User: The site on the pathogenicity locus Cdd1 protein from Pseudomonadota sets greasy helical side chains beside an acidic loop. How can an antibody Fv satisfy both?

Target: MPFSSAERALLLGGHQIGPRVIARLEQLGIEDLDTLAGQQIEPLVGLIADMLHAPCWRASPHARTAIGNAIAIARAARERTP

Starting Fv: VH: QVQLQESGPGLVKPSETLSLTCTVSGFSVSRYHWHWVRQAPGKGLEWLGVIKPNGETLYNTPFTSRLTISVDTSKNQFSLKLSSVTAADTAVYYCARSRGYAFHHWGQGTLVTVSS VL: EIVLTQSPDFQSVTPKEKVTITCRASQSVLDLLHWYQQKPDQSPKLLIKHTSEKVSGIPSRFSGSGSGTDFTLTINSLEAEDAATYYCQQQLYRRGTFGQGTKLEIK

Folding the sequences together gives this model.
Amino acid sequence: MPFSSAERALLLGGHQIGPRVIARLEQLGIEDLDTLAGQQIEPLVGLIADMLHAPCWRASPHARTAIGNAIAIARAARERTP
Amino acid sequence: QVQLQESGPGLVKPSETLSLTCTVSGFSVSRYHWHWVRQAPGKGLEWLGVIKPNGETLYNTPFTSRLTISVDTSKNQFSLKLSSVTAADTAVYYCARSRGYAFHHWGQGTLVTVSS
Amino acid sequence: EIVLTQSPDFQSVTPKEKVTITCRASQSVLDLLHWYQQKPDQSPKLLIKHTSEKVSGIPSRFSGSGSGTDFTLTINSLEAEDAATYYCQQQLYRRGTFGQGTKLEIK
Repeated sequence: MPFSSAERALLLGGHQIGPRVIARLEQLGIEDLDTLAGQQIEPLVGLIADMLHAPCWRASPHARTAIGNAIAIARAARERTP
Repeated sequence: QVQLQESGPGLVKPSETLSLTCTVSGFSVSRYHWHWVRQAPGKGLEWLGVIKPNGETLYNTPFTSRLTISVDTSKNQFSLKLSSVTAADTAVYYCARSRGYAFHHWGQGTLVTVSS
Repeated sequence: EIVLTQSPDFQSVTPKEKVTITCRASQSVLDLLHWYQQKPDQSPKLLIKHTSEKVSGIPSRFSGSGSGTDFTLTINSLEAEDAATYYCQQQLYRRGTFGQGTKLEIK
């Protein structure tokens, strides 16, 4: 499993984060919360949109919210893990 | 604790198939990404491909027609087959484990020479 | 295809000096850039992952920096044992391509 079951559950609990967002992160090679925590919204959204050939998705407020929440969840998890 | 050991013939004739096995100790082959990387004498590292726990493979573009990577969970092994080899395929072959595609664990490497 | 270009290819260095090795990616790889050390006749050893995260047991003199397309490995005070070849490696799209390597020798 790329993201662990615990990591996946944390992400799925986030607002607007569904299985497709998680799958897109995994396709880019972002497969754990520690790696995700180091990302920034704009570069990550841009690369996902390029990968999907979906410029409309890049402009979507939903995409930015989902990615932003995913990064925030990952950063919070890193702070709790010593 | 995790150990990887490459094994296979050190000499392969041109046009034949190079076949190597990586034996994994201390961890299940079914839980990580498993890579093959090679290094021609005096040259740099060249990533060949990866196999994931679900059997999905990704190959470096020059090798897509010649490379097969497979896993045998019963023996805790994964393998490489590279068909139609030439002298350009002479190299040290490494197996490696990753989580997040940084290669934390490497085998010792095995030299394979392609010669008549 | 993502190409990683390292600079320099080779450098002869003096112990205790600061050494800087660069890696340039042909497109942004985010922070998904890792550094390896390989001594003669040995397997590569992971030094730094995700641009700047030192792996456990790596001496404090090693550091990494950069983002996007331009990355740097720094050895602040070179030791004789640091004579090796250094490789950058990226992981974007789950493909683990390497730079061509930088060889450091001791003067």

Advisor: In principle, by covering the hydrocarbon while giving polar groups partners to replace the water they lose. Every structure and binding effect here is computed, not measured. Numbering runs sequentially along each chain; binder residues are marked heavy or light, and the rest are the target's.

User: How does heavy K52R + light R94H look for binding?

Advisor: Promising: predicted binding improves, so both are kept. Heavy K52 only grazes target E31, whereas arginine forms a salt bridge with it. Light H94 trades a hydrogen bond to the Q27 backbone for one to the E26 backbone, and rests against G29 and E31. Elsewhere, light L30 gains contact with L44 and light H50 loses its hydrogen bond to T35. Either substitution could drive the gain.

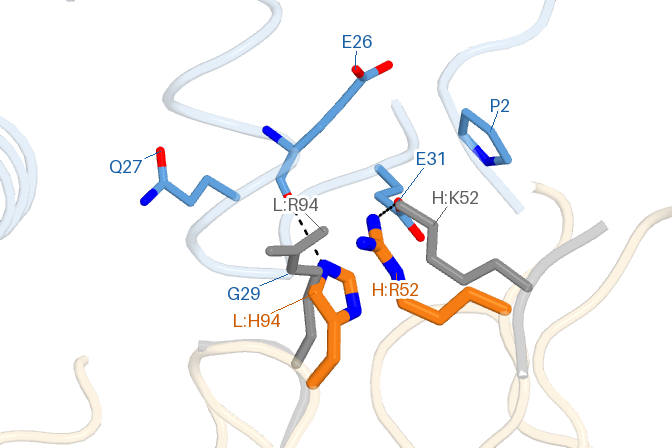
Light R94H and heavy K52R near target E26, Q27, G29 and E31, with old side chains gray, new ones orange and target residues blue. Throughout, dashed lines are the polar contacts of just the one model drawn; the text goes by what most predictions agree on, which may be fewer bonds.

User: Is heavy R31W + heavy G100N worth synthesizing for tighter binding?

Advisor: No, it is predicted to bind worse. Heavy N100 adds a hydrogen bond to target T35, but tryptophan largely gives up the arginine's packing against M1. The new bond may not repay that loss or the loss of glycine's flexibility.

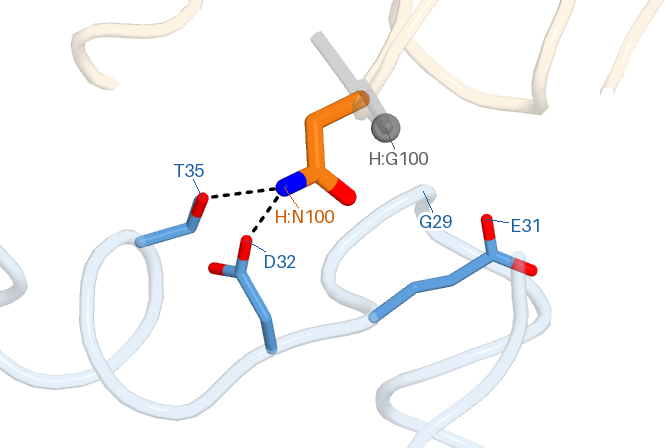
Heavy G100N beside target G29, E31, D32 and T35.

User: How would light L30I + light H50Y fare against the best design so far?

Advisor: Far worse, by prediction. Light L30 lies against target Q39, P43, L44 and L47, and light H50 against T35. The mutant cannot be placed reliably, so its contacts are unknown; altered branching or a larger ring might spoil the fit.

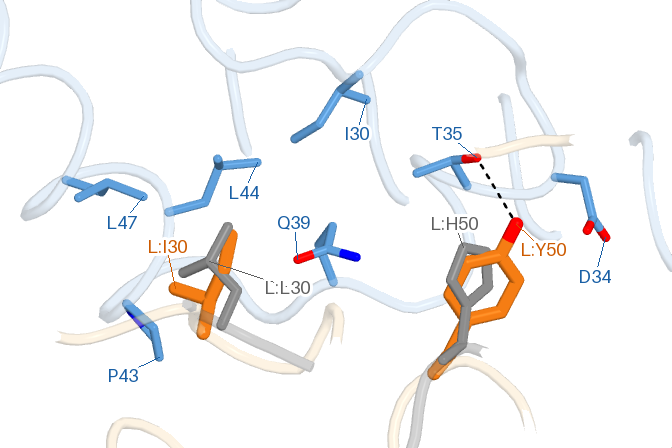
Light L30I and light H50Y with target T35, Q39, P43, L44 and L47.

User: Weaker or stronger with heavy Y32M + light D31S?

Advisor: Weaker in the model. Serine preserves the hydrogen bond to target Q39 and adds one to the G38 backbone, while light K49 and light E53 gain salt bridges to D34 and R78. Methionine, however, loses the tyrosine's packing against M1, which may outweigh those gains.

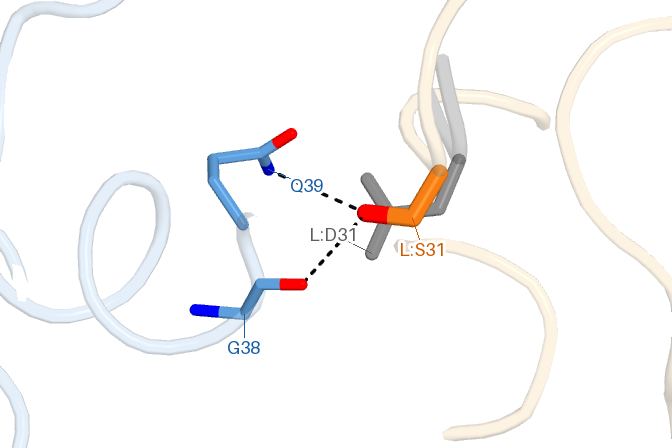
Light D31S beside target G38 and Q39.

User: Is light L92V + light Y93N worse than the best design so far?

Advisor: Yes, predicted binding is far worse. Light L92 covers target L28 and L47, while light Y93 covers L28 and M51 and forms a backbone-to-backbone hydrogen bond with L28. No dependable pose emerges for the mutant; shrinking both side chains plausibly uncovers this hydrophobic patch.

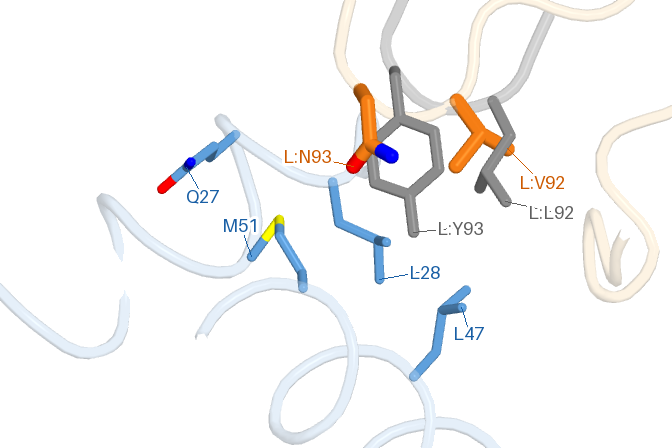
Light L92V and light Y93N with target L28, L47 and M51.

User: How does light L32K + light Y93F look?

Advisor: Very poor: computed binding deteriorates sharply, and the placement is uncertain. Light L32 skims target I30, T35 and Q39, where lysine might bury a charge. Phenylalanine retains the tyrosine's ring, making lysine the likelier culprit, though the lost hydroxyl could matter.

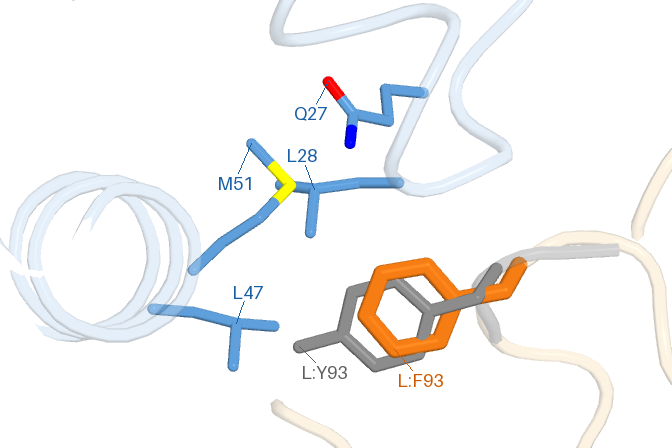
Light Y93F near target L28, L47 and M51.

User: Is heavy R99K + heavy Y101N worth making?

Advisor: Likely yes: it is predicted to bind better, and both carry forward. Heavy Y101 only brushes target D32 and T35, whereas the compact asparagine hydrogen-bonds to the G29 backbone. Light K49 also gains a salt bridge with D34. Neither residue at heavy 99 makes lasting contact, although an indirect contribution remains possible.

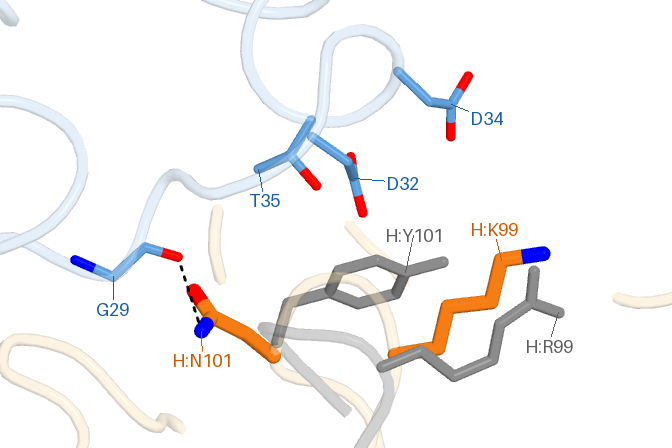
Heavy R99K and heavy Y101N with target G29, D32, D34 and T35.

User: Were the binder to carry heavy K99I + light L32R, how would it fare?

Advisor: Far worse than the best design so far, the prediction says. Heavy K99 has no stable contact to lose, and the mutant has no trustworthy pose. As with lysine, a long cation may suit light 32 poorly, next to target I30.

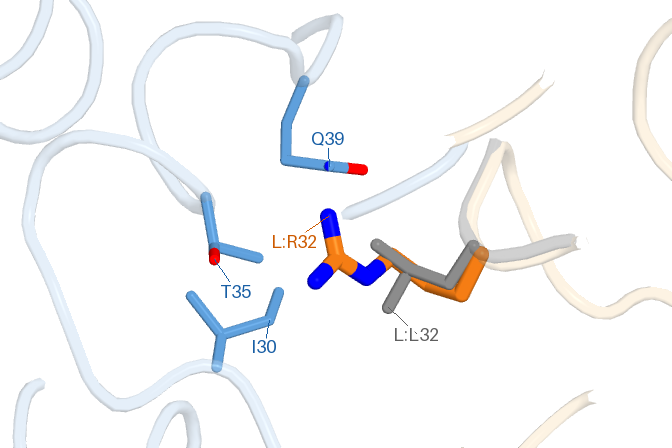
Light L32R, laid onto the earlier design's pose, near target I30, T35 and Q39.

User: Weaker or stronger with heavy N101D + light L30I?

Advisor: Much weaker, as modelled. Aspartate lacks asparagine's side-chain donor and loses the bond to target G29; the acidic loop may also repel it. Isoleucine keeps L47 but drops P43 and L44, and the bridge from light K49 to D34 disappears. Both substitutions could contribute.

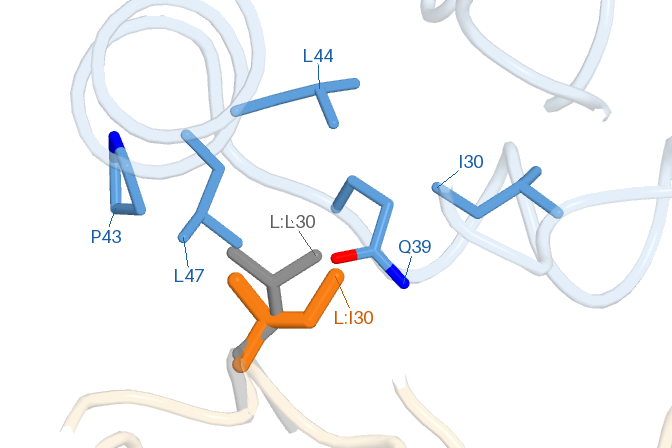
Light L30I facing target Q39, P43, L44 and L47.

User: Does heavy N54Y + light L32P bind worse than the best design so far?

Advisor: Yes, far worse in the prediction. Heavy N54 hardly reaches target M1, light L32 makes only glancing contacts, and the mutant's position is unresolved, so contacts explain little. Proline might distort the loop carrying light L30.

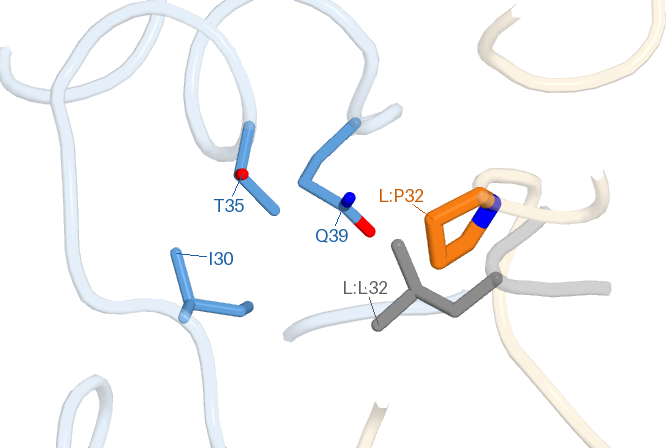
Light L32P near target I30, T35 and Q39.

User: How does heavy K99W + light L92V look?

Advisor: Unremarkable, with predicted binding about unchanged, so neither is kept. Heavy 99 still finds no steady partner, and the shorter valine loosens contact with target L28 and L47. That tolerance suggests light Y93N is the larger problem in the earlier pairing with valine.

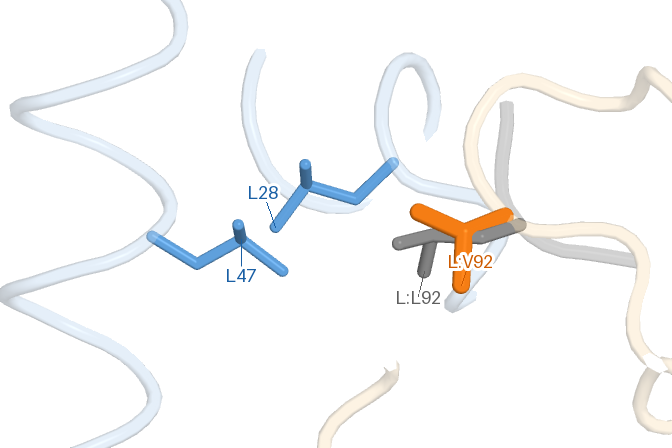
Light L92V beside target L28 and L47.

User: Would heavy Y32H + light D31N be worth synthesizing?

Advisor: Probably: binding is expected to improve, and both are adopted. Asparagine holds the hydrogen bond to target Q39 and adds one to the G38 backbone, plausibly through its amide donor. Serine makes those bonds too in a mutant that fares worse, so they guarantee nothing. One difference is that heavy Y32 now has no stable contact to lose; histidine makes none either.

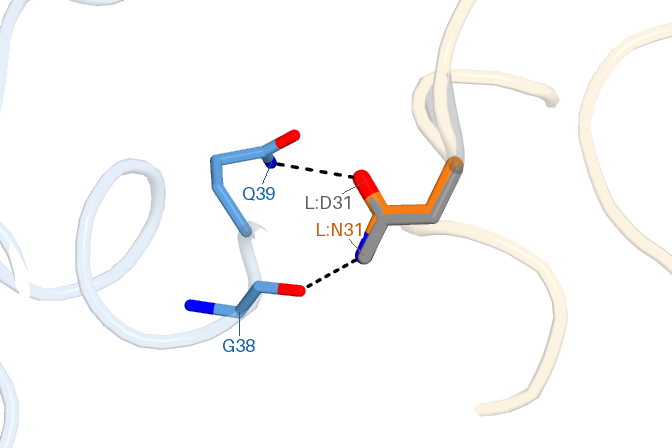
Light D31N beside target G38 and Q39.

User: How would light Q91I + light H94T compare with the best design so far?

Advisor: Its modelled binding is far worse. Threonine loses the histidine's bond to the target E26 backbone and most of its packing against G29 and E31, while isoleucine loses a faint touch on L28. The bond from heavy H33 to the M1 backbone and the bridge from heavy R52 to E31 also vanish, suggesting disruption across both chains.

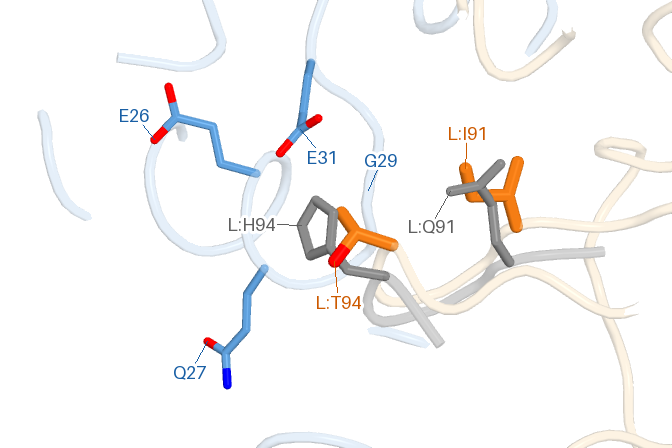
Light Q91I and light H94T with target E26, G29 and E31.

User: Weaker or stronger with heavy R52H + light L32I?

Advisor: Predicted weaker. Isoleucine sits more snugly against target I30 and T35, and heavy N101 regains its intermittent bond to G29. But histidine, shorter than arginine and mostly neutral, loses the E31 salt bridge, which probably costs more.

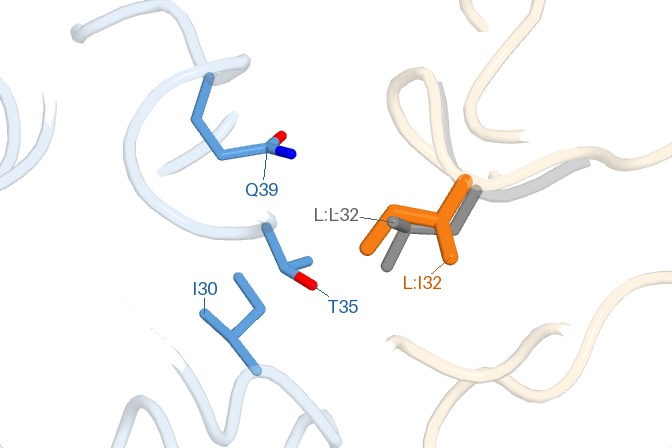
Light L32I near target I30, T35 and Q39.

User: Is heavy R31L + light L92I worse than the best design so far?

Advisor: No, their predicted binding is comparable, and neither substitution is kept. Heavy L31 settles against target M1, which arginine only skims, while isoleucine at light 92 preserves leucine's contact with L47. The extra packing brings no evident benefit.

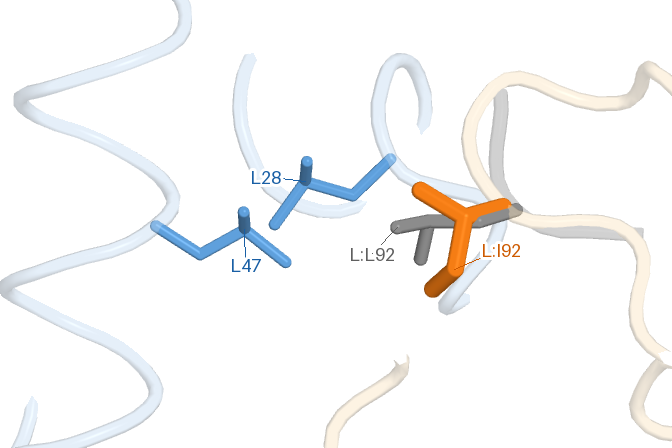
Light L92I beside target L28 and L47.

User: Which design is best overall?

Advisor: The one carrying heavy Y32H + heavy K52R + heavy R99K + heavy Y101N + light D31N + light R94H. It is predicted to bind far better than the start, with a confidently modelled interface.

Its sequence: VH: QVQLQESGPGLVKPSETLSLTCTVSGFSVSRHHWHWVRQAPGKGLEWLGVIRPNGETLYNTPFTSRLTISVDTSKNQFSLKLSSVTAADTAVYYCARSKGNAFHHWGQGTLVTVSS VL: EIVLTQSPDFQSVTPKEKVTITCRASQSVLNLLHWYQQKPDQSPKLLIKHTSEKVSGIPSRFSGSGSGTDFTLTINSLEAEDAATYYCQQQLYHRGTFGQGTKLEIK

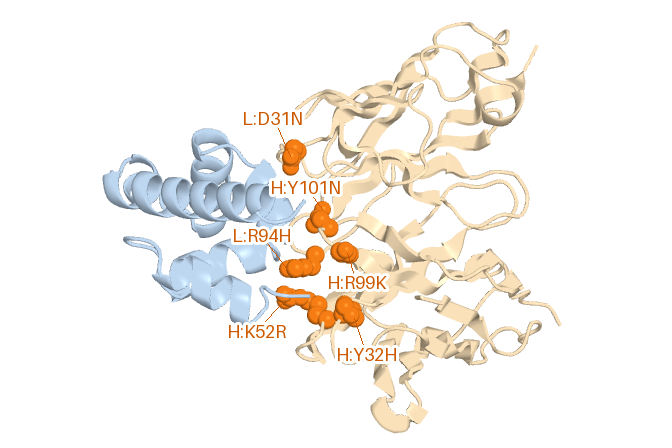
The whole final complex, with the target pale blue, the binder pale orange and side chains that differ from the start as orange spheres.

User: What does this target want from a binder?

Advisor: The predictions favor hydrophobic cover for its helices: leucine at light 30 against P43, L44 and L47, tyrosine at light 93 against L28 and M51, and an aliphatic residue, less strictly specified, at light 92.

Around that, they favor cations that reach its acids, with heavy R52 meeting E31 and light K49 meeting D34. Its backbone suits neutral hydrogen-bonding side chains: histidines at light 94 and heavy 33 for E26 and M1, and asparagine at light 31 for G38. Asparagine also suits heavy 101, though its G29 bond is not a steady feature of the final interface.

Because the substitutions come in pairs, individual preferences remain inferences. Still, the predictions argue against a cation or proline at light 32, isoleucine at light 30, aspartate at heavy 101, and smaller side chains at heavy 52, light 93 or light 94.